The target is a bacterial YCII-related domain-containing protein: MPNYLLAYHGGGEPESEEAQAAVMLAWNEWLEATGEAMLDLGSPVGATMTVGSDGAVGPAPADPVSGYSIIEADDMDAALEIAKGCPVLADGGSVEVSELVDMEFDDEDDDDDEDEDEDD

The starting antibody Fv, numbered sequentially along each chain: VH: QVQLKQSDAELVKPGASVKISCKASGYSSTNTPMHWVKQKPEQGLDWIGYILPAMGITKYNEKFKDKVTLTADKSSSTASMHLNSLTSEDSAVYFCKRRDKYGEYWGQGTTLTVSS VL: DILMTQSHKFMSTSVGDRVSITCKASQDVSNKLAWYQQKPGRSPKVLIYSASSRHTGVPDRFTGSGSGTDFTLTISNVQSEDLTDYFCQQYYSLPYTFGVGTKLELK

In silico complex, binder last:
């Protein structure tokens, strides 16, 4: 099943304890609705800098990532339906949904170790 | 590779309380729910609930909400399950489990025996 | 709560055979169903998620099928290490629920 990066842009910071509680409730409800499809709820992003192709360090781009999550979904349409519920949208932000491409490696199933196999 | 290591087997008396811990080792994201599951012999598994350590969010199966309290310590990568007012019906193997983009991971299980 | 029913508690088979283990949900769970294998004294291992997707590292002889309420785990070319317990689990809605399991035994 494909994985999708949800890259958040924009969104506000809560200005009161009531607003913060409402944001937490919205994220909790979205997490419950997303269920097992949520593979990593992610993290908010702080300071951003850019390293150019020449190695030069510059400022953040004009609309930097503000946070991320990783989900799984059957296809892009299903991923977009999950993303439409994200609380960042209610704060005036947006969700950039990108399919994560599996990199194929020659490591098929030499999991004959004594350990339990979850995923290698 | 990520591993979940649970605390050792417990033998306790009825009426007591116990804390079962689950520590993540290796690299793993802490921003995924840690689930807890109960398994009694020759009975299926019961989903107990989860905790999302980064935000302190918990959800309980109603049948366990008065029995179980879930906590997490992000700094030590340890989730804990507290069971109170133990009876023989609480004798089981308890598992912690979580899932991320790399796979699904289960602790080795903690056997709880409640005996007078 | 969604009841998950595995109609056979025990099934007998031989190495090299093909066996199908069934699981029925009391209501529609879409494709939000996982199959687990559990060996004695060990924790469960996920084989199939999303009804038909093999988890990484799971041999091709394990195949999941079905959607909605009726689900099947098929093991082709049964190996001696496959003679153990299998559970289905729905993760469509809370509380998540499991079947009581099917034990696959040597005929």
């Amino acid at each position: 099943m494909p994985n999708y990066l949800l890259a958040y842009h924009g969104g506000g910071e809560p200005e009161s304890e009531e607003a913060q509680a409402a944001v937490m409730l919205a994220w909790n409800e979205w997490l419950e609705a997303t269920g097992e499809a949520m593979l990593d709820l992610g993290s908010p992003v702080g300071a951003t800098m850019t390293v150019g192709s020449d190695g030069a360090v510059g400022p953040a781009p004009a609309d930097p990532v503000s946070g991320y999550s990783i989900i799984e979904a059957d296809d892009m349409d299903a991923a977009l339906e999950i993303a439409k519920g994200c609380p960042v949208l209610a704060d005036g932000g947006s969700v950039e949904v990108s399919e994560l491409v599996d990199m194929e490696f020659d490591d098929e199933d030499d999991d004959d170790d004594e350990d339990e196999d979850e995923d290698d | 590779q990520v591993q979940l290591k649970q605390s050792d087997a417990e033998l306790v008396k009825p009426g007591a309380s116990v804390k079962i811990s689950c520590k993540a080792s290796g690299y793993s994201s802490t921003n995924t729910p840690m689930h807890w599951v109960k398994q009694k012999p020759e009975q299926g598994l019961d989903w107990i609930g989860y905790i999302l350590p980064a935000m302190g969010i918990t959800k309980y199966n109603e049948k366990f909400k008065d029995k179980v309290t879930l906590t997490a310590d992000k700094s030590s990568s340890t989730a804990s399950m507290h069971l109170n007012s133990l009876t023989s019906e609480d004798s089981a193997v308890y598992f912690c489990k979580r899932r991320d983009k790399y796979g699904e991971y289960w602790g080795q299980g903690t056997t709880l025996t409640v005996s007078s | 709560d969604i009841l998950m029913t595995q109609s056979h508690k025990f099934m007998s088979t031989s190495v090299g055979d093909r066996v199908s283990i069934t699981c029925k949900a009391s209501q529609d769970v879409s494709n939000k169903l996982a199959w687990y294998q559990q060996k004695p004294g060990r924790s469960p291992k996920v084989l199939i998620y999303s009804a038909s997707s093999r988890h990484t590292g799971v041999p091709d002889r394990f195949t999941g099928s079905g959607s909605g309420t009726d689900f099947t785990l098929t093991i082709s070319n049964v190996q001696s290490e496959d003679l153990t317990d299998y559970f289905c689990q729905q993760y469509y809605s809370l509380p998540y629920t499991f079947g009581v399991g099917t034990k696959l035994e040597l005929k």

All structures and binding effects here are model predictions, and experiments might show otherwise.

## Variant 1

VH Tyr102 grazes target Asp119, while VL His55 makes no lasting contact. Is a colleague right that VH Tyr102Phe/VL His55Ala binds more poorly than the starting design?

No, predicted binding is comparable. Neither new residue holds onto the target, suggesting both positions are peripheral. The starting design remains the incumbent, the best so far.

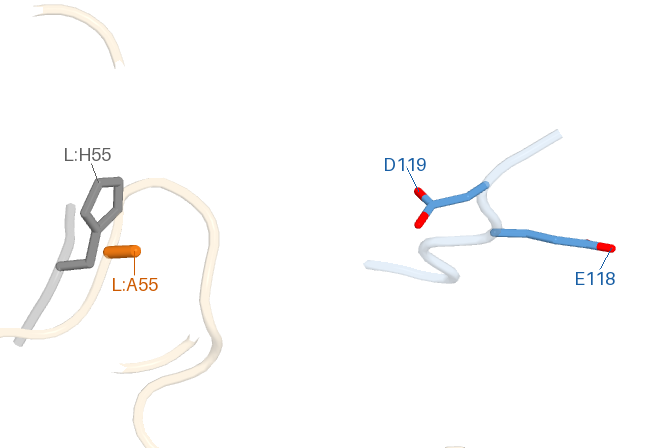
VL His55Ala near target Glu118 and Asp119, with the old side chain gray, the new orange and target residues blue. Each close-up shows one of several predicted models, with close polar atoms joined by dashes; the text goes by what most predictions agree on, which may be fewer bonds.

## Variant 2

VH Gly103, in CDR-H3, has no steady target contact. Does Gly103Ser help, hinder or neither?

It is predicted to hinder, and is dropped. No reliable pose emerges. Contacts don't explain this, though the loop may need glycine's flexibility.

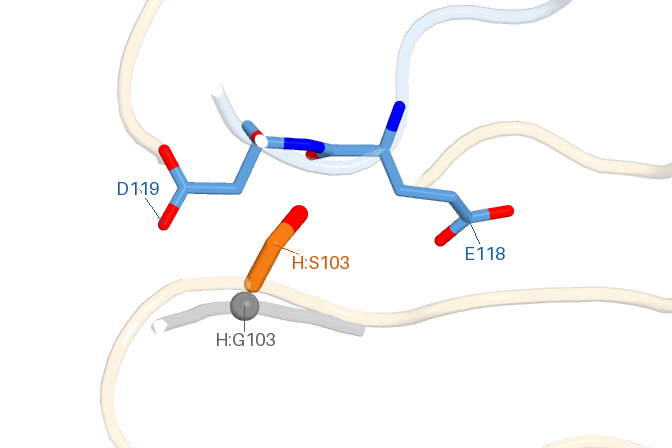
VH Gly103Ser laid onto the incumbent's pose, with target Glu118 and Asp119.

## Variant 3

VL Tyr49 rests against target Met1, VL Thr56 brushes target Asp119, and VL Tyr96 lies against target Glu36. How would binding shift with VL Tyr49Phe/Thr56Leu/Tyr96Phe?

It would likely weaken greatly, so the incumbent stays. The complex cannot be modelled confidently. Removing three hydroxyls may suit this acidic surface poorly, but no single mutation can be blamed.

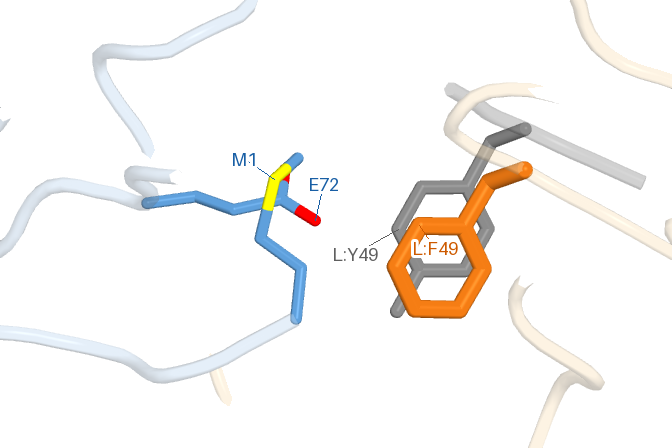
VL Tyr49Phe with target Met1 and Glu72.

## Variant 4

VH Lys101 lies across target Leu39 and Ile70. Is it true that Lys101Pro binds more poorly than the incumbent?

Yes, far more poorly in the prediction, and it is discarded. Its placement is uncertain; proline's rigid ring may distort CDR-H3.

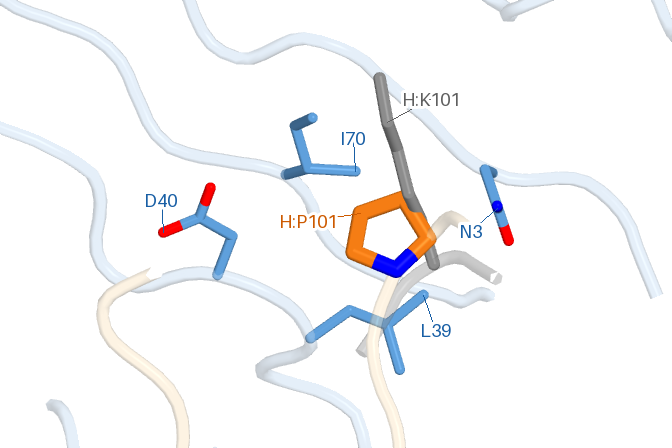
VH Lys101Pro with target Asn3, Leu39, Asp40 and Ile70.

## Variant 5

VH Tyr50 skims target Asn28, Leu31 and Glu32, and VH Arg99 forms a salt bridge with target Glu72. What is your verdict on VH Tyr50Phe/Arg99Asp?

It is a large predicted hindrance and is rejected. No convincing pose appears. Aspartate would plausibly repel Glu72, although Tyr50Phe may contribute.

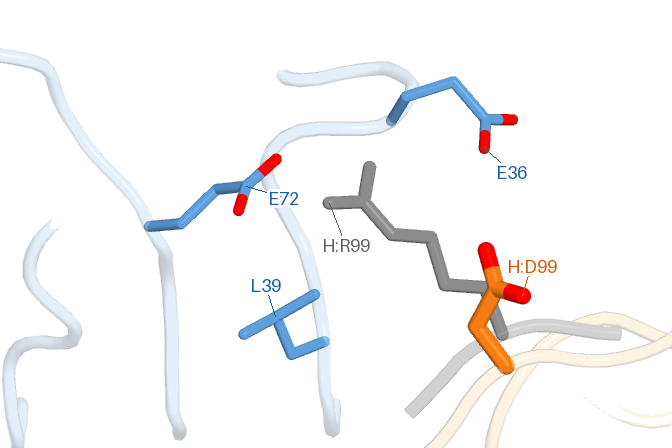
VH Arg99Asp laid onto the incumbent's pose, with target Glu36, Leu39 and Glu72.

## Variant 6

VH Asn31 touches target Leu41 and hydrogen-bonds to the backbone there and at Gly42. VH Lys97 just reaches target Glu36, against which VL Tyr91 sits. What would VH Asn31Thr/VH Lys97Arg/VL Tyr91Phe do?

Predicted binding strengthens greatly, making this the incumbent. In a shifted pose, Thr31 keeps the Leu41 backbone bond and adds a hydrogen bond to target Asp40. Arg97 forms a salt bridge with Glu36, Phe91 still flanks that glutamate, and VH Lys101 loses its packing. Arginine's reach and threonine's hydroxyl may suit these carboxylates, but the credit cannot be divided.

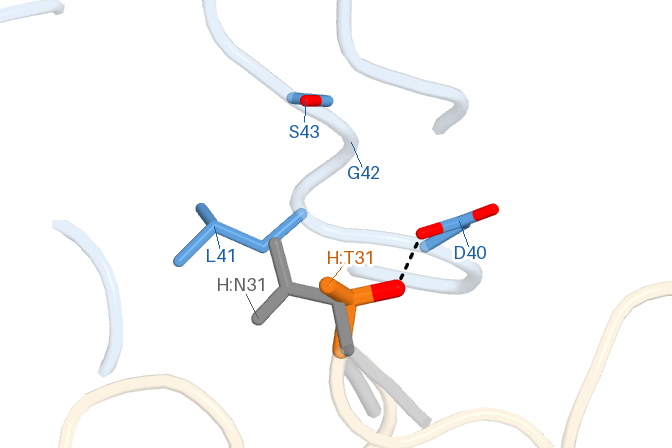
VH Asn31Thr with target Asp40, Leu41, Gly42 and Ser43.

## Variant 7

VL Asn31 hydrogen-bonds to target Asp74, and VL Tyr96 bordered target Glu36 in the starting design. Would you agree that VL Asn31Asp/Tyr96Ile weakens binding?

The prediction agrees, by a wide margin, and the incumbent stands. No dependable pose is found. Repulsion from Asp74, loss of the aromatic ring, or both could be responsible.

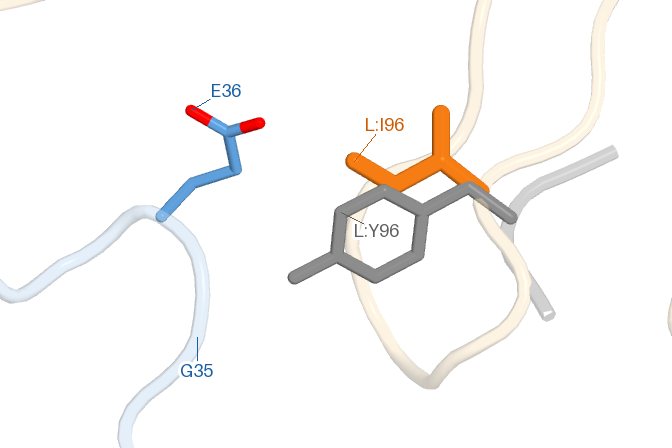
VL Tyr96Ile with target Gly35 and Glu36.

## Variant 8

VH Pro33, in CDR-H1, scarcely meets target Leu31. Is Pro33Phe a help, a hindrance or neither?

It is a predicted help and is carried forward. The pose shifts, and the ring settles against target Leu31 and Met38, while VH Tyr50 and Leu52 release Leu31. The larger side chain probably fills this hydrophobic patch better.

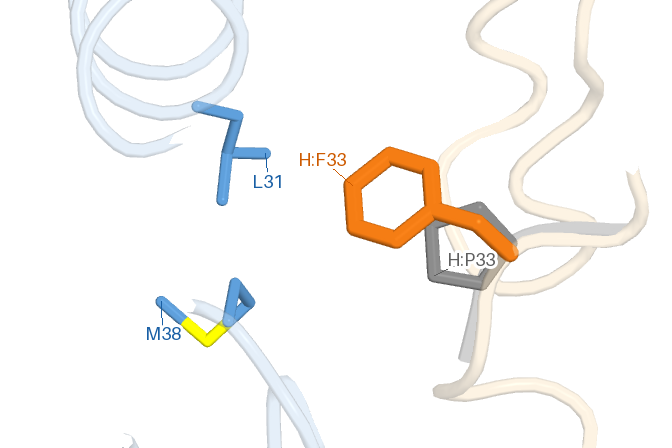
VH Pro33Phe with target Leu31 and Met38, the old binder laid onto the new pose.

## Variant 9

VH Phe33 covers target Leu31 and Met38. VH Arg99 bonds to target Glu72 and the Glu36 backbone, and VH Asp100 grazes target Leu39. How would binding respond to VH Phe33Tyr/Arg99His/Asp100Ile?

It is expected to change little, so the incumbent stays. Tyr33 keeps Met38, and Ile100 still only grazes Leu39. His99 hydrogen-bonds to Glu72 and nestles against Glu36 and Leu39, perhaps offsetting the lost salt bridge.

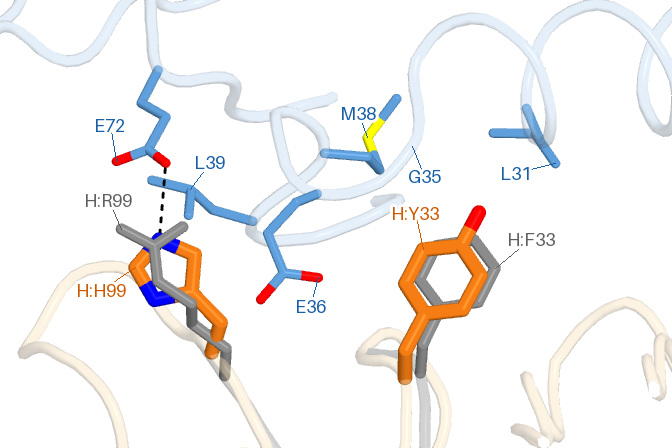
VH Arg99His/Phe33Tyr with target Leu31, Gly35, Glu36, Met38, Leu39 and Glu72.

## Variant 10

VH Thr31 engages target Asp40 and Leu41, VH Arg99 pairs with target Glu72, and VL Tyr49 now hydrogen-bonds to target Glu36. Does VH Thr31Ser/VH Arg99Tyr/VL Tyr49Phe bind more poorly, as a colleague suspects?

Yes, predicted binding is much poorer, and the variant is set aside. Its pose is unresolved. Tyrosine at 99 may be too bulky, though the lost methyl and hydroxyl could also matter.

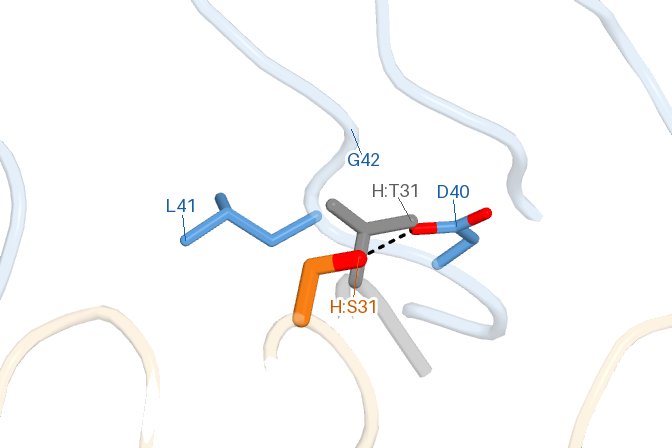
VH Thr31Ser with target Asp40, Leu41 and Gly42.

## Variant 11

VH Arg99 holds target Glu72 and the Glu36 backbone, while VL Val29 has no stable contact. How do you judge VH Arg99Lys/VL Val29Ile?

The pair is predicted to help and becomes the incumbent. Lys99 keeps the salt bridge and leans on target Leu39, while Ile29 stays off the target. VL Tyr49 moves from Glu36 to target Met1, and acidic VH Glu104 comes near Glu36. Slimmer lysine may fit better, but an indirect effect of Ile29 remains possible.

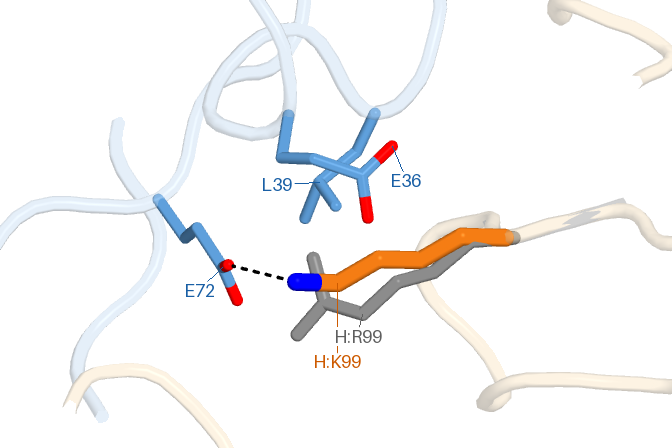
VH Arg99Lys with target Glu36, Leu39 and Glu72.

## Variant 12

VH Met55, in CDR-H2, sits among target Met24, Trp27 and Leu41. Which way would Met55Glu move binding?

It would likely weaken, so methionine stays. Glu55 loses Trp27 and only brushes the other two, presumably because a charge suits this hydrophobic cluster poorly.

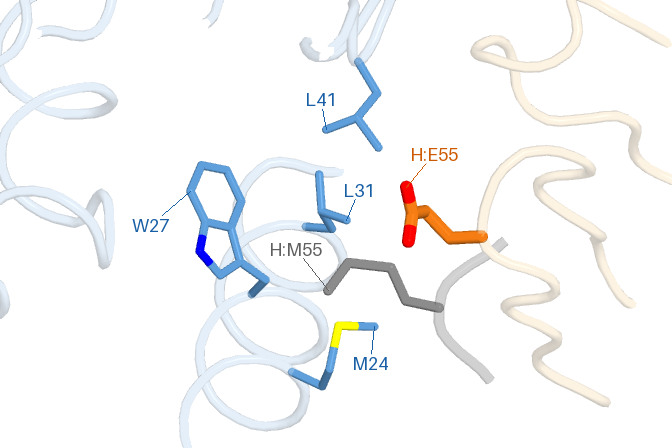
VH Met55Glu with target Met24, Trp27, Leu31 and Leu41.

## Variant 13

VL Phe91, in CDR-L3, flanks target Glu36. Is it true that Phe91Leu binds less well?

No, computed binding is similar, and the incumbent is kept. Leucine makes the same contact, so a ring seems unnecessary.

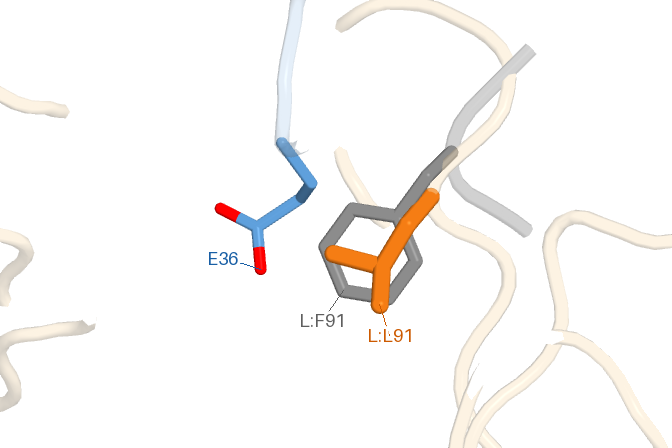
VL Phe91Leu with target Glu36.

## Variant 14

Framework residue VL Tyr49 touches target Met1 and hydrogen-bonds to its backbone. Does Tyr49Phe alone help or hinder?

It does neither, by prediction, and tyrosine stays. Phe49 loses the bond but contacts Met1 and target Glu72. The hydroxyl looks dispensable here, hinting that other mutations drove the losses in variants 3 and 10.

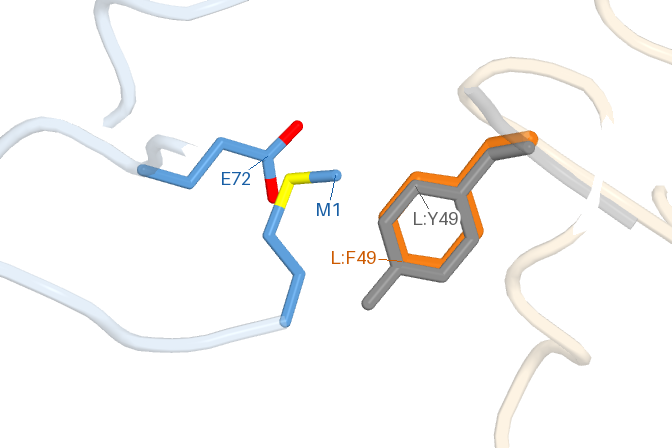
VL Tyr49Phe with target Met1 and Glu72.

## Variant 15

VH Phe33 presses against target Met38. How would binding shift with Phe33Leu?

It would probably weaken sharply, and the mutation is rejected. No trustworthy pose remains. As tyrosine was tolerated in variant 9, this site may favor a flat ring over a branched chain.

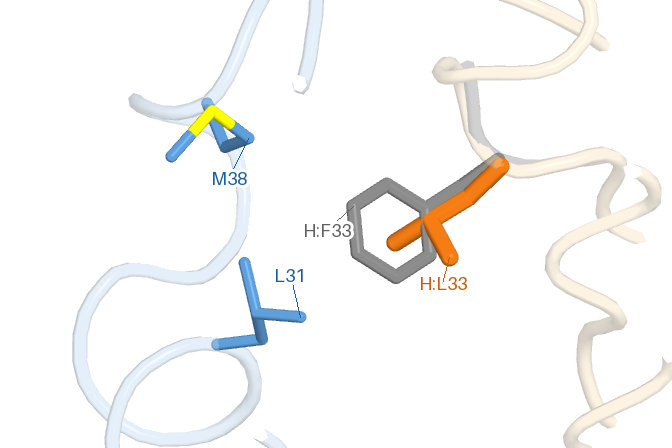
VH Phe33Leu laid onto the incumbent's pose, with target Leu31 and Met38.

## What the target wants

Variant 11 is the overall best, with a confidently modelled interface and far better predicted binding than the start. It carries VH Asn31Thr/Pro33Phe/Lys97Arg/Arg99Lys and VL Val29Ile/Tyr91Phe.

Final sequence: VH: QVQLKQSDAELVKPGASVKISCKASGYSSTTTFMHWVKQKPEQGLDWIGYILPAMGITKYNEKFKDKVTLTADKSSSTASMHLNSLTSEDSAVYFCRRKDKYGEYWGQGTTLTVSS VL: DILMTQSHKFMSTSVGDRVSITCKASQDISNKLAWYQQKPGRSPKVLIYSASSRHTGVPDRFTGSGSGTDFTLTISNVQSEDLTDYFCQQFYSLPYTFGVGTKLELK

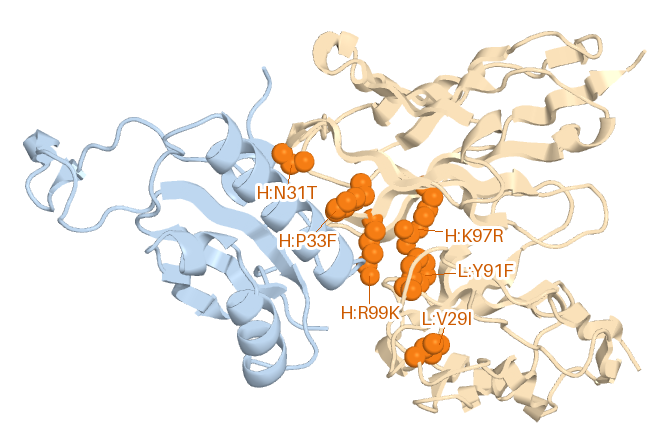
The final complex, with the target pale blue, the binder pale orange and mutated side chains as orange spheres.

The predictions favor an aromatic ring at VH 33 against target Met38 and a hydrophobic side chain at VH 55 against target Met24, Trp27 and Leu41. Around these, VH Arg97, Lys99 and Lys59 pair with target Glu36, Glu72 and Glu32, while VH Thr31 and VL Asn31 hydrogen-bond to target Asp40 and Asp74. These charged and polar choices were never tested singly. VL 91 accepts phenylalanine or leucine, and VL 49 tyrosine or phenylalanine.

The predictions disfavor leucine at VH 33, glutamate at VH 55, proline at VH 101 and serine at VH 103. On evidence from combined mutations only, they also argue against replacing VL Tyr96, putting tyrosine at VH 99, or placing acids opposite the target's carboxylates.